Mutating a minibinder against a Bacillota lysozyme

The target was a lysozyme from Bacillota: MPILMPALCSFVYIVEYGDTLYSIARKFNTTVPIILHFNPNINPNIIYPGQAIFIAESPPEAIIYTVKQGDTLYSIARRYGTSVENLIKFNYLATPELIYVGQQLVVTASLR

The starting binder was: DDDDDDSDDEIVKKMAKIALDVQKEIKKKGMTMKDFKKNKGKYKKRFKKHFKKLEKRNYDVILKLKEDKNGLLLKLRIQ

Co-folded model of the target and the binder:
Amino acid sequence: MPILMPALCSFVYIVEYGDTLYSIARKFNTTVPIILHFNPNINPNIIYPGQAIFIAESPPEAIIYTVKQGDTLYSIARRYGTSVENLIKFNYLATPELIYVGQQLVVTASLR
Amino acid sequence: DDDDDDSDDEIVKKMAKIALDVQKEIKKKGMTMKDFKKNKGKYKKRFKKHFKKLEKRNYDVILKLKEDKNGLLLKLRIQ
Repeated sequence: MPILMPALCSFVYIVEYGDTLYSIARKFNTTVPIILHFNPNINPNIIYPGQAIFIAESPPEAIIYTVKQGDTLYSIARRYGTSVENLIKFNYLATPELIYVGQQLVVTASLR
Repeated sequence: DDDDDDSDDEIVKKMAKIALDVQKEIKKKGMTMKDFKKNKGKYKKRFKKHFKKLEKRNYDVILKLKEDKNGLLLKLRIQ
């Protein structure tokens, strides 16, 4: 079994007044794309109080990194002592070559 | 169907869908803890095969119910 498993500590969260997917992601140390990965039927632009969403928490040691101008998955992996493969797996990236400035990635070291 | 070629991620996503569907039923029907317990076997059956697959892979799967300000909530933990 891989030691660095993505966010398997999971639960159902009930959306509260004032929540956005962004604020929920911050609350649970995850990202909006990961939330959408586990909730494929929700509309990313519209959530409602009382709506149930499934949350997969990141490990507590994970860092939420915001992609900056000039970053590649390779440069981010080197900086944090991990691999492009781990970044892809941990973030469920379907098109890894298309990261963008402002994108949030869950980053953890390959070796812990 | 019950094959073992699913990744851990795929099994968790299937569990997530079931948990969300059950939570929607709880809310729609205004179920109390008593109502849910009366039908517990029906709901456990929906999780059963995925639960077993995760346990075979050495995950702890915990399914609990809690009443709070939002009503009866299904709590699923996979760790």

All structures and outcomes described here are computed predictions, and none was measured in the laboratory.

The first step put asparagine in place of the binder's Asp9, phenylalanine in place of Ala16 and isoleucine in place of Leu20, all in the first helix. The variant ranked lower than its parent, the best design so far, and was discarded. Asp9 had hydrogen-bonded to target His37, while Ala16 and Leu20 had rested against target Phe54. The variant could not be placed reliably on the target, and no single mutation could be blamed.

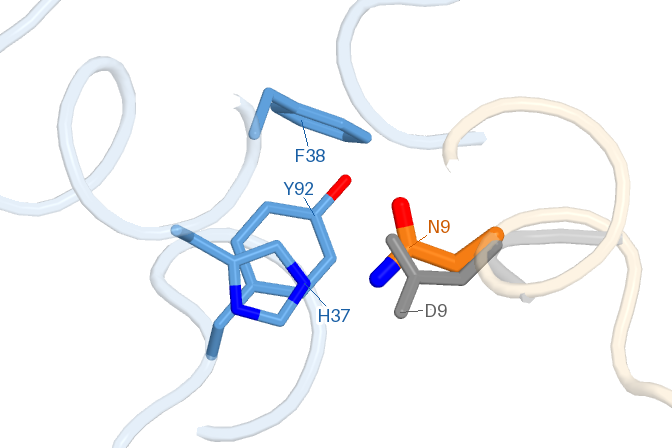
Asparagine (orange) in place of Asp9 (gray), overlaid on the parent's pose, with target His37, Phe38 and Tyr92 (blue). Each close-up shows one of several predicted models, with close polar atoms joined by dashes; the text counts only contacts that most of the models share.

Glutamate in place of Asp6, isoleucine in place of Val22 and isoleucine in place of Leu72 together ranked higher, giving a new parent. These positions, in a loop, the first helix and the second strand respectively, made no lasting target contact before or after, so contacts did not explain the gain.

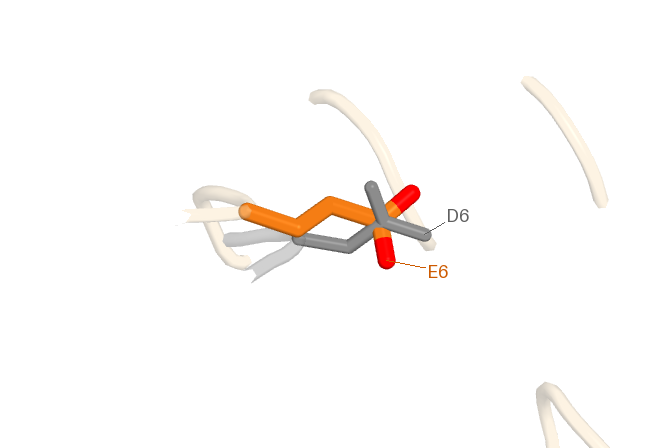
Glutamate in place of Asp6, with no target residue near enough to show.

With threonine in place of Ala16, phenylalanine in place of Leu20 and serine in place of Tyr59, the design ranked far lower. Leu20 had lain against target Val12, Ala52, Ile53 and Phe54, and the loop residue Tyr59 against target Met5. No dependable complex emerged, perhaps because larger side chains crowded the helix face or serine left Met5 uncovered.

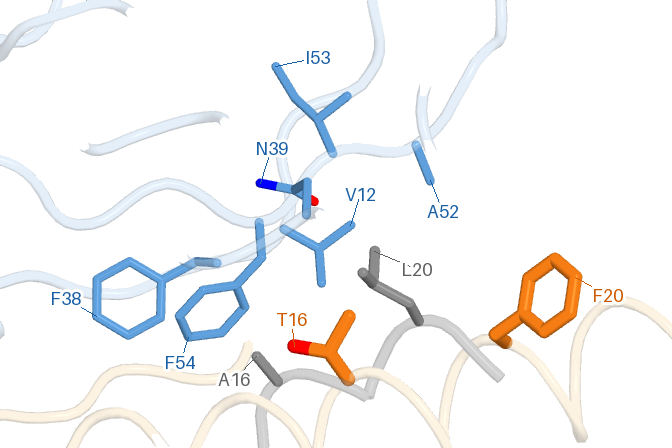
Phenylalanine in place of Leu20 and threonine in place of Ala16, overlaid on the parent's pose near target Ala52, Ile53 and Phe54.

The next step combined tyrosine in place of Leu20, phenylalanine in place of Leu74 and tryptophan in place of Gln79, and ranked far lower. The two strand residues had only grazed target Val12 and Leu8, respectively. The binder's placement became uncertain, possibly because the aromatic rings needed more room than the interface offered.

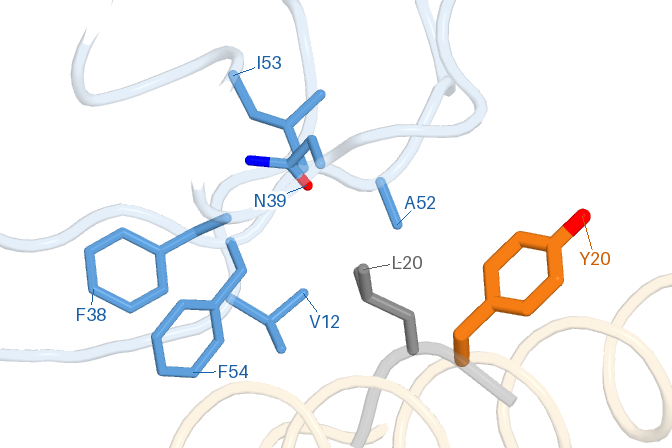
Tyrosine in place of Leu20, overlaid on the parent's pose near target Val12, Ala52, Ile53 and Phe54.

Isoleucine in place of Asn70 ranked far lower. This loop asparagine had leaned on target Ile14, yet a hydrophobic replacement left no well-defined complex. Asparagine adopts turn conformations that isoleucine resists, so the loop's shape may have suffered.

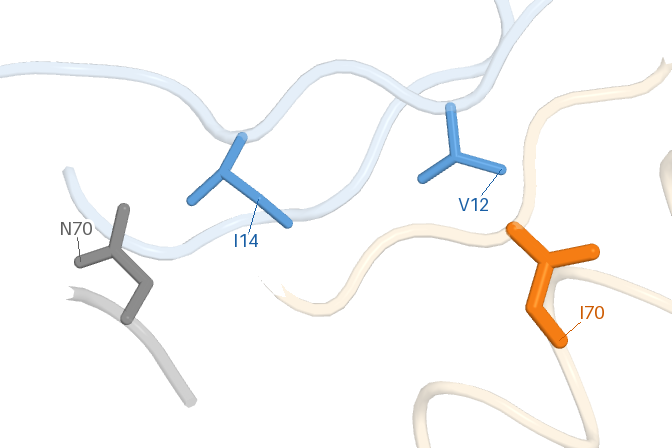
Isoleucine in place of Asn70, overlaid on the parent's pose near target Val12 and Ile14.

A variant with isoleucine in place of Ala19, valine in place of Tyr59 and tryptophan in place of Leu74 ranked lower. Helix position 19 exchanged a glancing contact with target Val12 for packing against Phe54, and Trp74 formed a backbone hydrogen bond with target Val12. However, position 59 lost target Met5, and binder Gln23 lost target Ala52. The losses may have outweighed the gains.

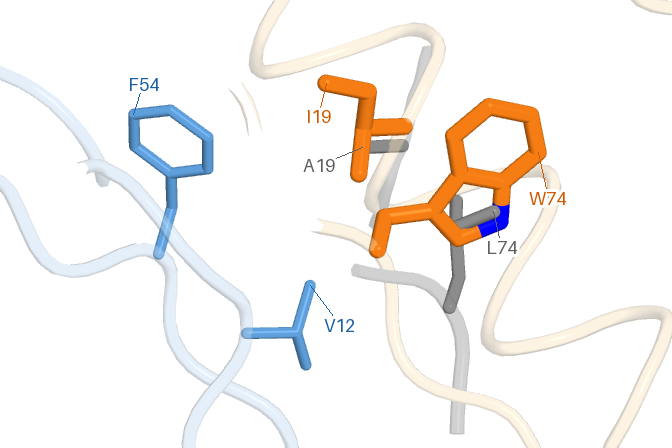
Tryptophan in place of Leu74 and isoleucine in place of Ala19, with target Val12 and Phe54.

Tryptophan in place of Ala16 sent the design far lower in rank. The alanine's methyl group had fitted against target Phe54, where a bulky indole probably could not, and the binder no longer had a settled position.

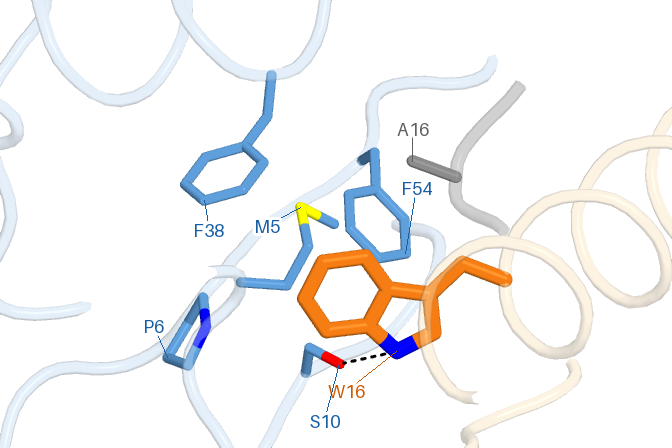
Tryptophan in place of Ala16, with target Met5, Phe38 and Phe54.

With arginine in place of Leu74, the variant ranked far lower. Although the leucine had only brushed target Val12, no reliable complex was predicted without it. It may have supported the binder's own hydrophobic core, a role poorly suited to a charged residue.

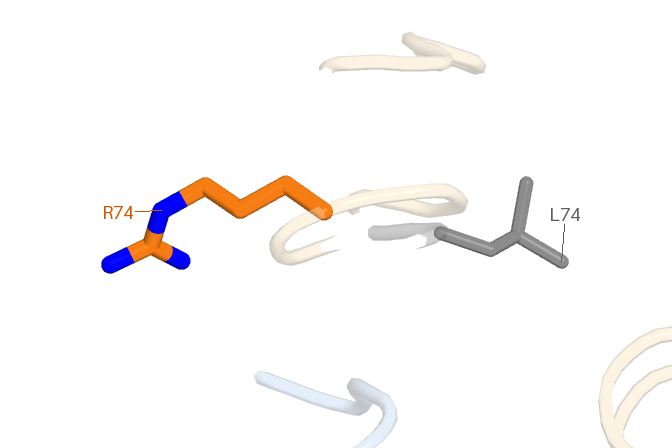
Arginine in place of Leu74, overlaid on the parent's pose, with no target residue near enough to show.

Glycine in place of Lys13 ranked far lower. The lysine had lain along target His37 and Phe38. Glycine removed that side chain and probably loosened the helix, either of which could explain the variant's uncertain placement.

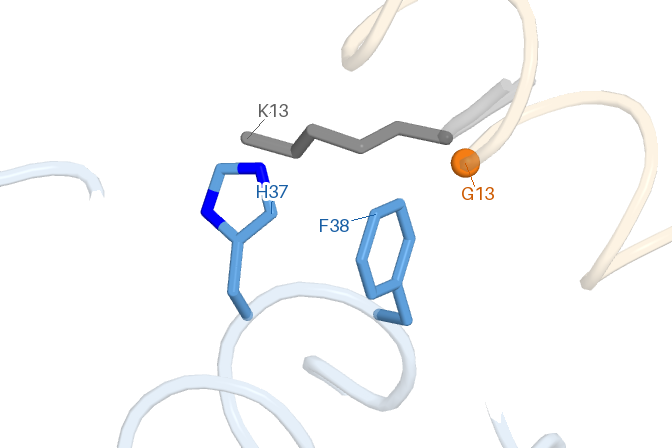
Glycine in place of Lys13, with target His37 and Phe38.

The following step put glutamate in place of Ala16 and ranked far lower. Close packing against target Phe54 gave way to an ill-defined complex, plausibly because a charge is costly to bury there. Every replacement tried for Ala16 was also larger, suggesting limited space.

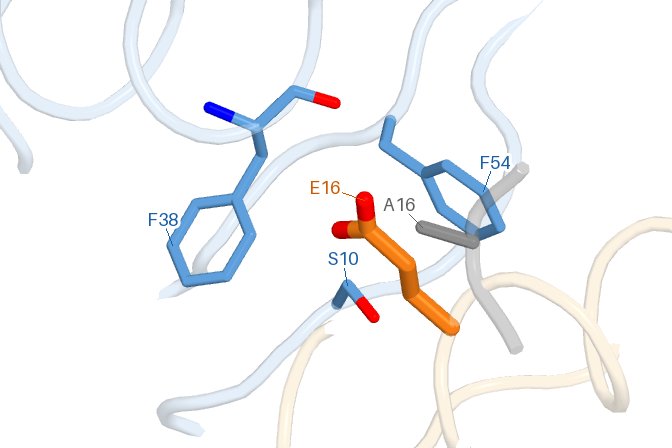
Glutamate in place of Ala16, with target Ser10, Phe38 and Phe54.

Asparagine in place of Arg77, in the second strand, ranked far higher and was carried forward. Arginine had lightly touched target Cys9 and Ser10, and asparagine added only a faint contact with Leu8. Elsewhere, binder Val12 and Ile78 gained packing against target Leu8, and Tyr59 gained a hydrogen bond to the backbone of target Met5. Binder Asp9 and Gln23 stopped packing against target His37 and Ala52, respectively. The benefit was probably indirect, with the shorter, neutral side chain letting the binder settle against Met5 and Leu8.

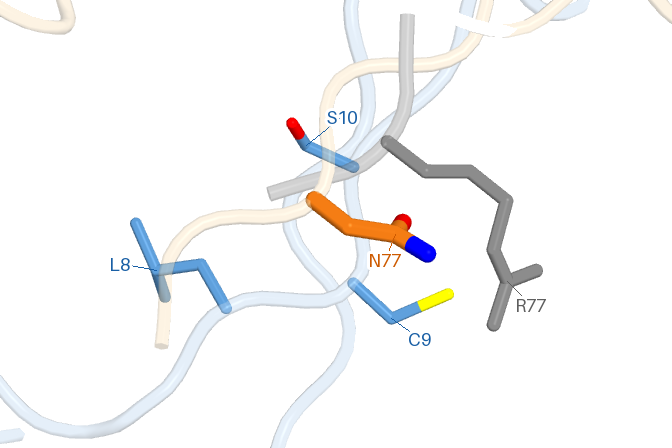
Asparagine in place of Arg77, with target Leu8, Cys9 and Ser10.

Against this new parent, leucine in place of Tyr59 ranked far lower. Both the packing and the hydrogen bond with target Met5 disappeared, although Asp9 regained packing against target His37. Leucine lacks tyrosine's reach and hydroxyl group, so hydrophobicity alone was apparently insufficient.

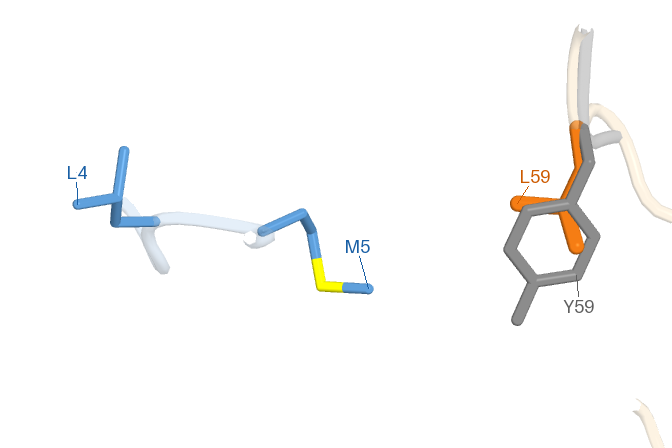
Leucine in place of Tyr59, with target Leu4 and Met5.

Isoleucine in place of Tyr59, methionine in place of Leu74 and alanine in place of Leu76 together ranked far lower. In the parent, Tyr59 had held target Met5, the two leucines had paired through their backbones with target Val12 and Ser10, and Leu76 had also covered target Phe54. The variant found no convincing fit, suggesting that backbone pairing needed support from side chains.

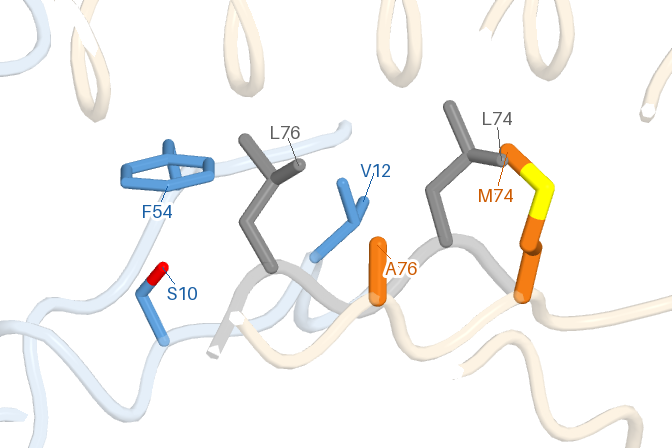
Alanine in place of Leu76 and methionine in place of Leu74, with target Ser10, Val12 and Phe54.

The design with tyrosine in place of Lys13 ranked far lower. Tyrosine kept the contacts with target His37 and Phe38 and added Pro40, but binder Leu76 lost a hydrogen bond to target Ser10. The ring may have shifted the binder enough to strain its strand pairing.

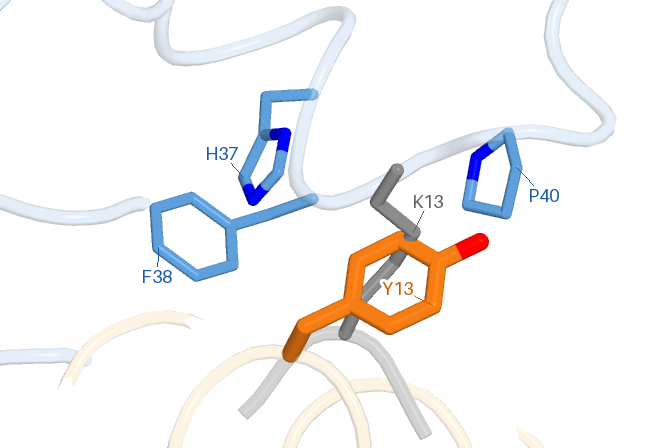
Tyrosine in place of Lys13, with target His37, Phe38 and Pro40.

Arginine in place of Lys66, in the first strand, ranked higher and became part of the parent. Lysine had made no persistent target contact, whereas arginine hydrogen-bonded to the backbone of target Val12. Its longer side chain and guanidinium group probably reached a carbonyl that lysine could not hold.

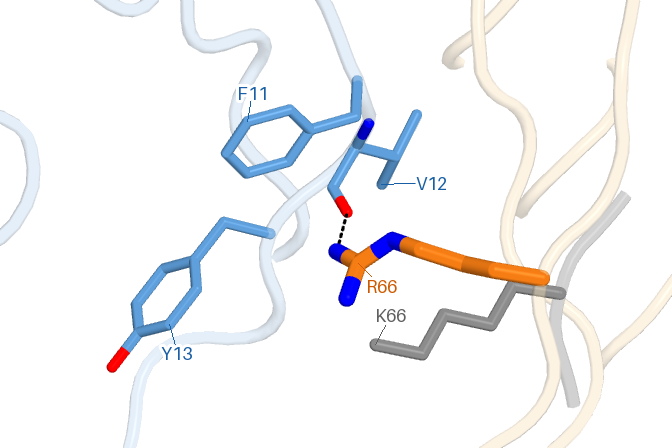
Arginine in place of Lys66, with target Phe11, Val12 and Tyr13.

Putting valine in place of Asp8 lowered the rank. The position lost its contact with target Met5, binder Val12 lost target Leu8 and Phe54, and Asp9 shifted its packing from target Phe38 to His37. The branched valine may have disturbed the start of the helix.

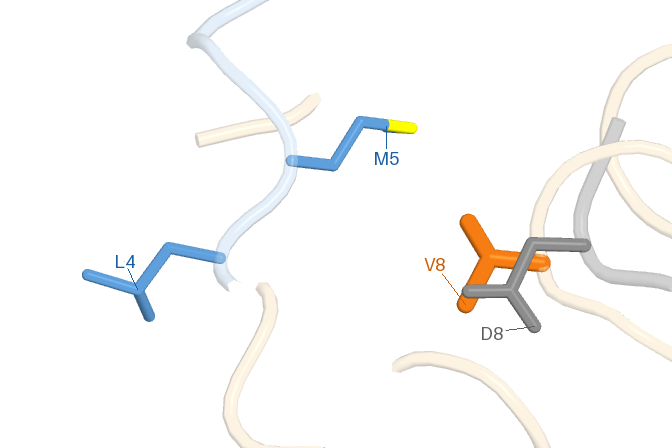
Valine in place of Asp8, with target Leu4 and Met5.

A step with glutamate in place of the binder's Val12, tyrosine in place of Ala19 and asparagine in place of Leu76 ranked far lower. All three original residues had touched target Phe54, and Val12 had also met target Met5, Leu8 and Phe38. No trustworthy complex remained. Charge, bulk and polarity probably suited this hydrophobic patch poorly, though their effects could not be separated.

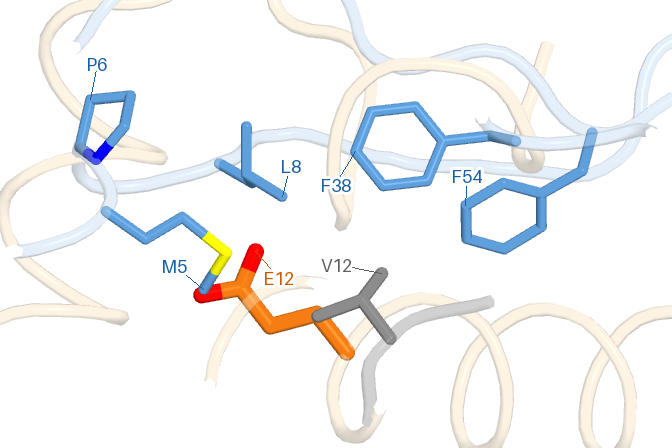
Glutamate in place of binder Val12, overlaid on the parent's pose near target Met5, Leu8, Phe38 and Phe54.

The best design ranked far higher than the start and carried Glu6, Ile22, Arg66, Ile72 and Asn77: DDDDDESDDEIVKKMAKIALDIQKEIKKKGMTMKDFKKNKGKYKKRFKKHFKKLEKRNYDVILKLREDKNGILLKLNIQ

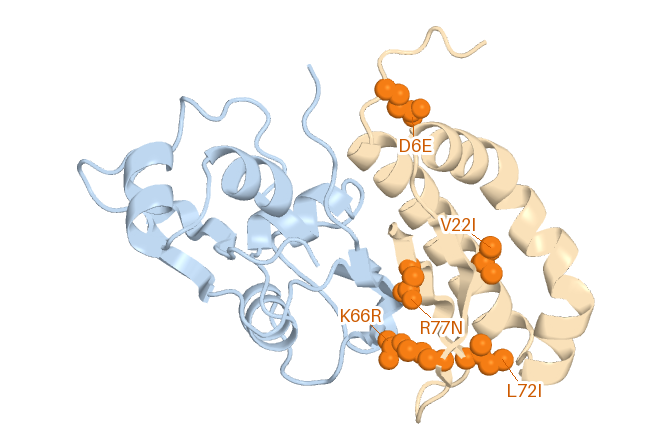
The final complex, with the target pale blue, the binder pale orange and the mutated side chains as orange spheres.

The predictions favored a binder whose helix covered the hydrophobic surface around target Phe38 and Phe54 with modest aliphatic side chains: valine at 12, alanine at 16 and 19, and leucine at 20. Of these, only position 16 was mutated alone. Beside them, binder Asp9 hydrogen-bonded to target His37 and Lys13 lay along His37 and Phe38. Target Met5 was held by binder Asp8 and by Tyr59, which offered both a ring and a hydroxyl group.

They also favored a strand in which the hydrophobic Leu74, Leu76 and Ile78 paired with the backbone of target Val12, Ser10 and Leu8, supported by arginine at binder position 66 and asparagine at 70 and 77. They argued against bulk or charge at 16, glycine or tyrosine at 13, arginine at 74, branched hydrophobic residues at 8 and 70, and loss of the tyrosine at 59.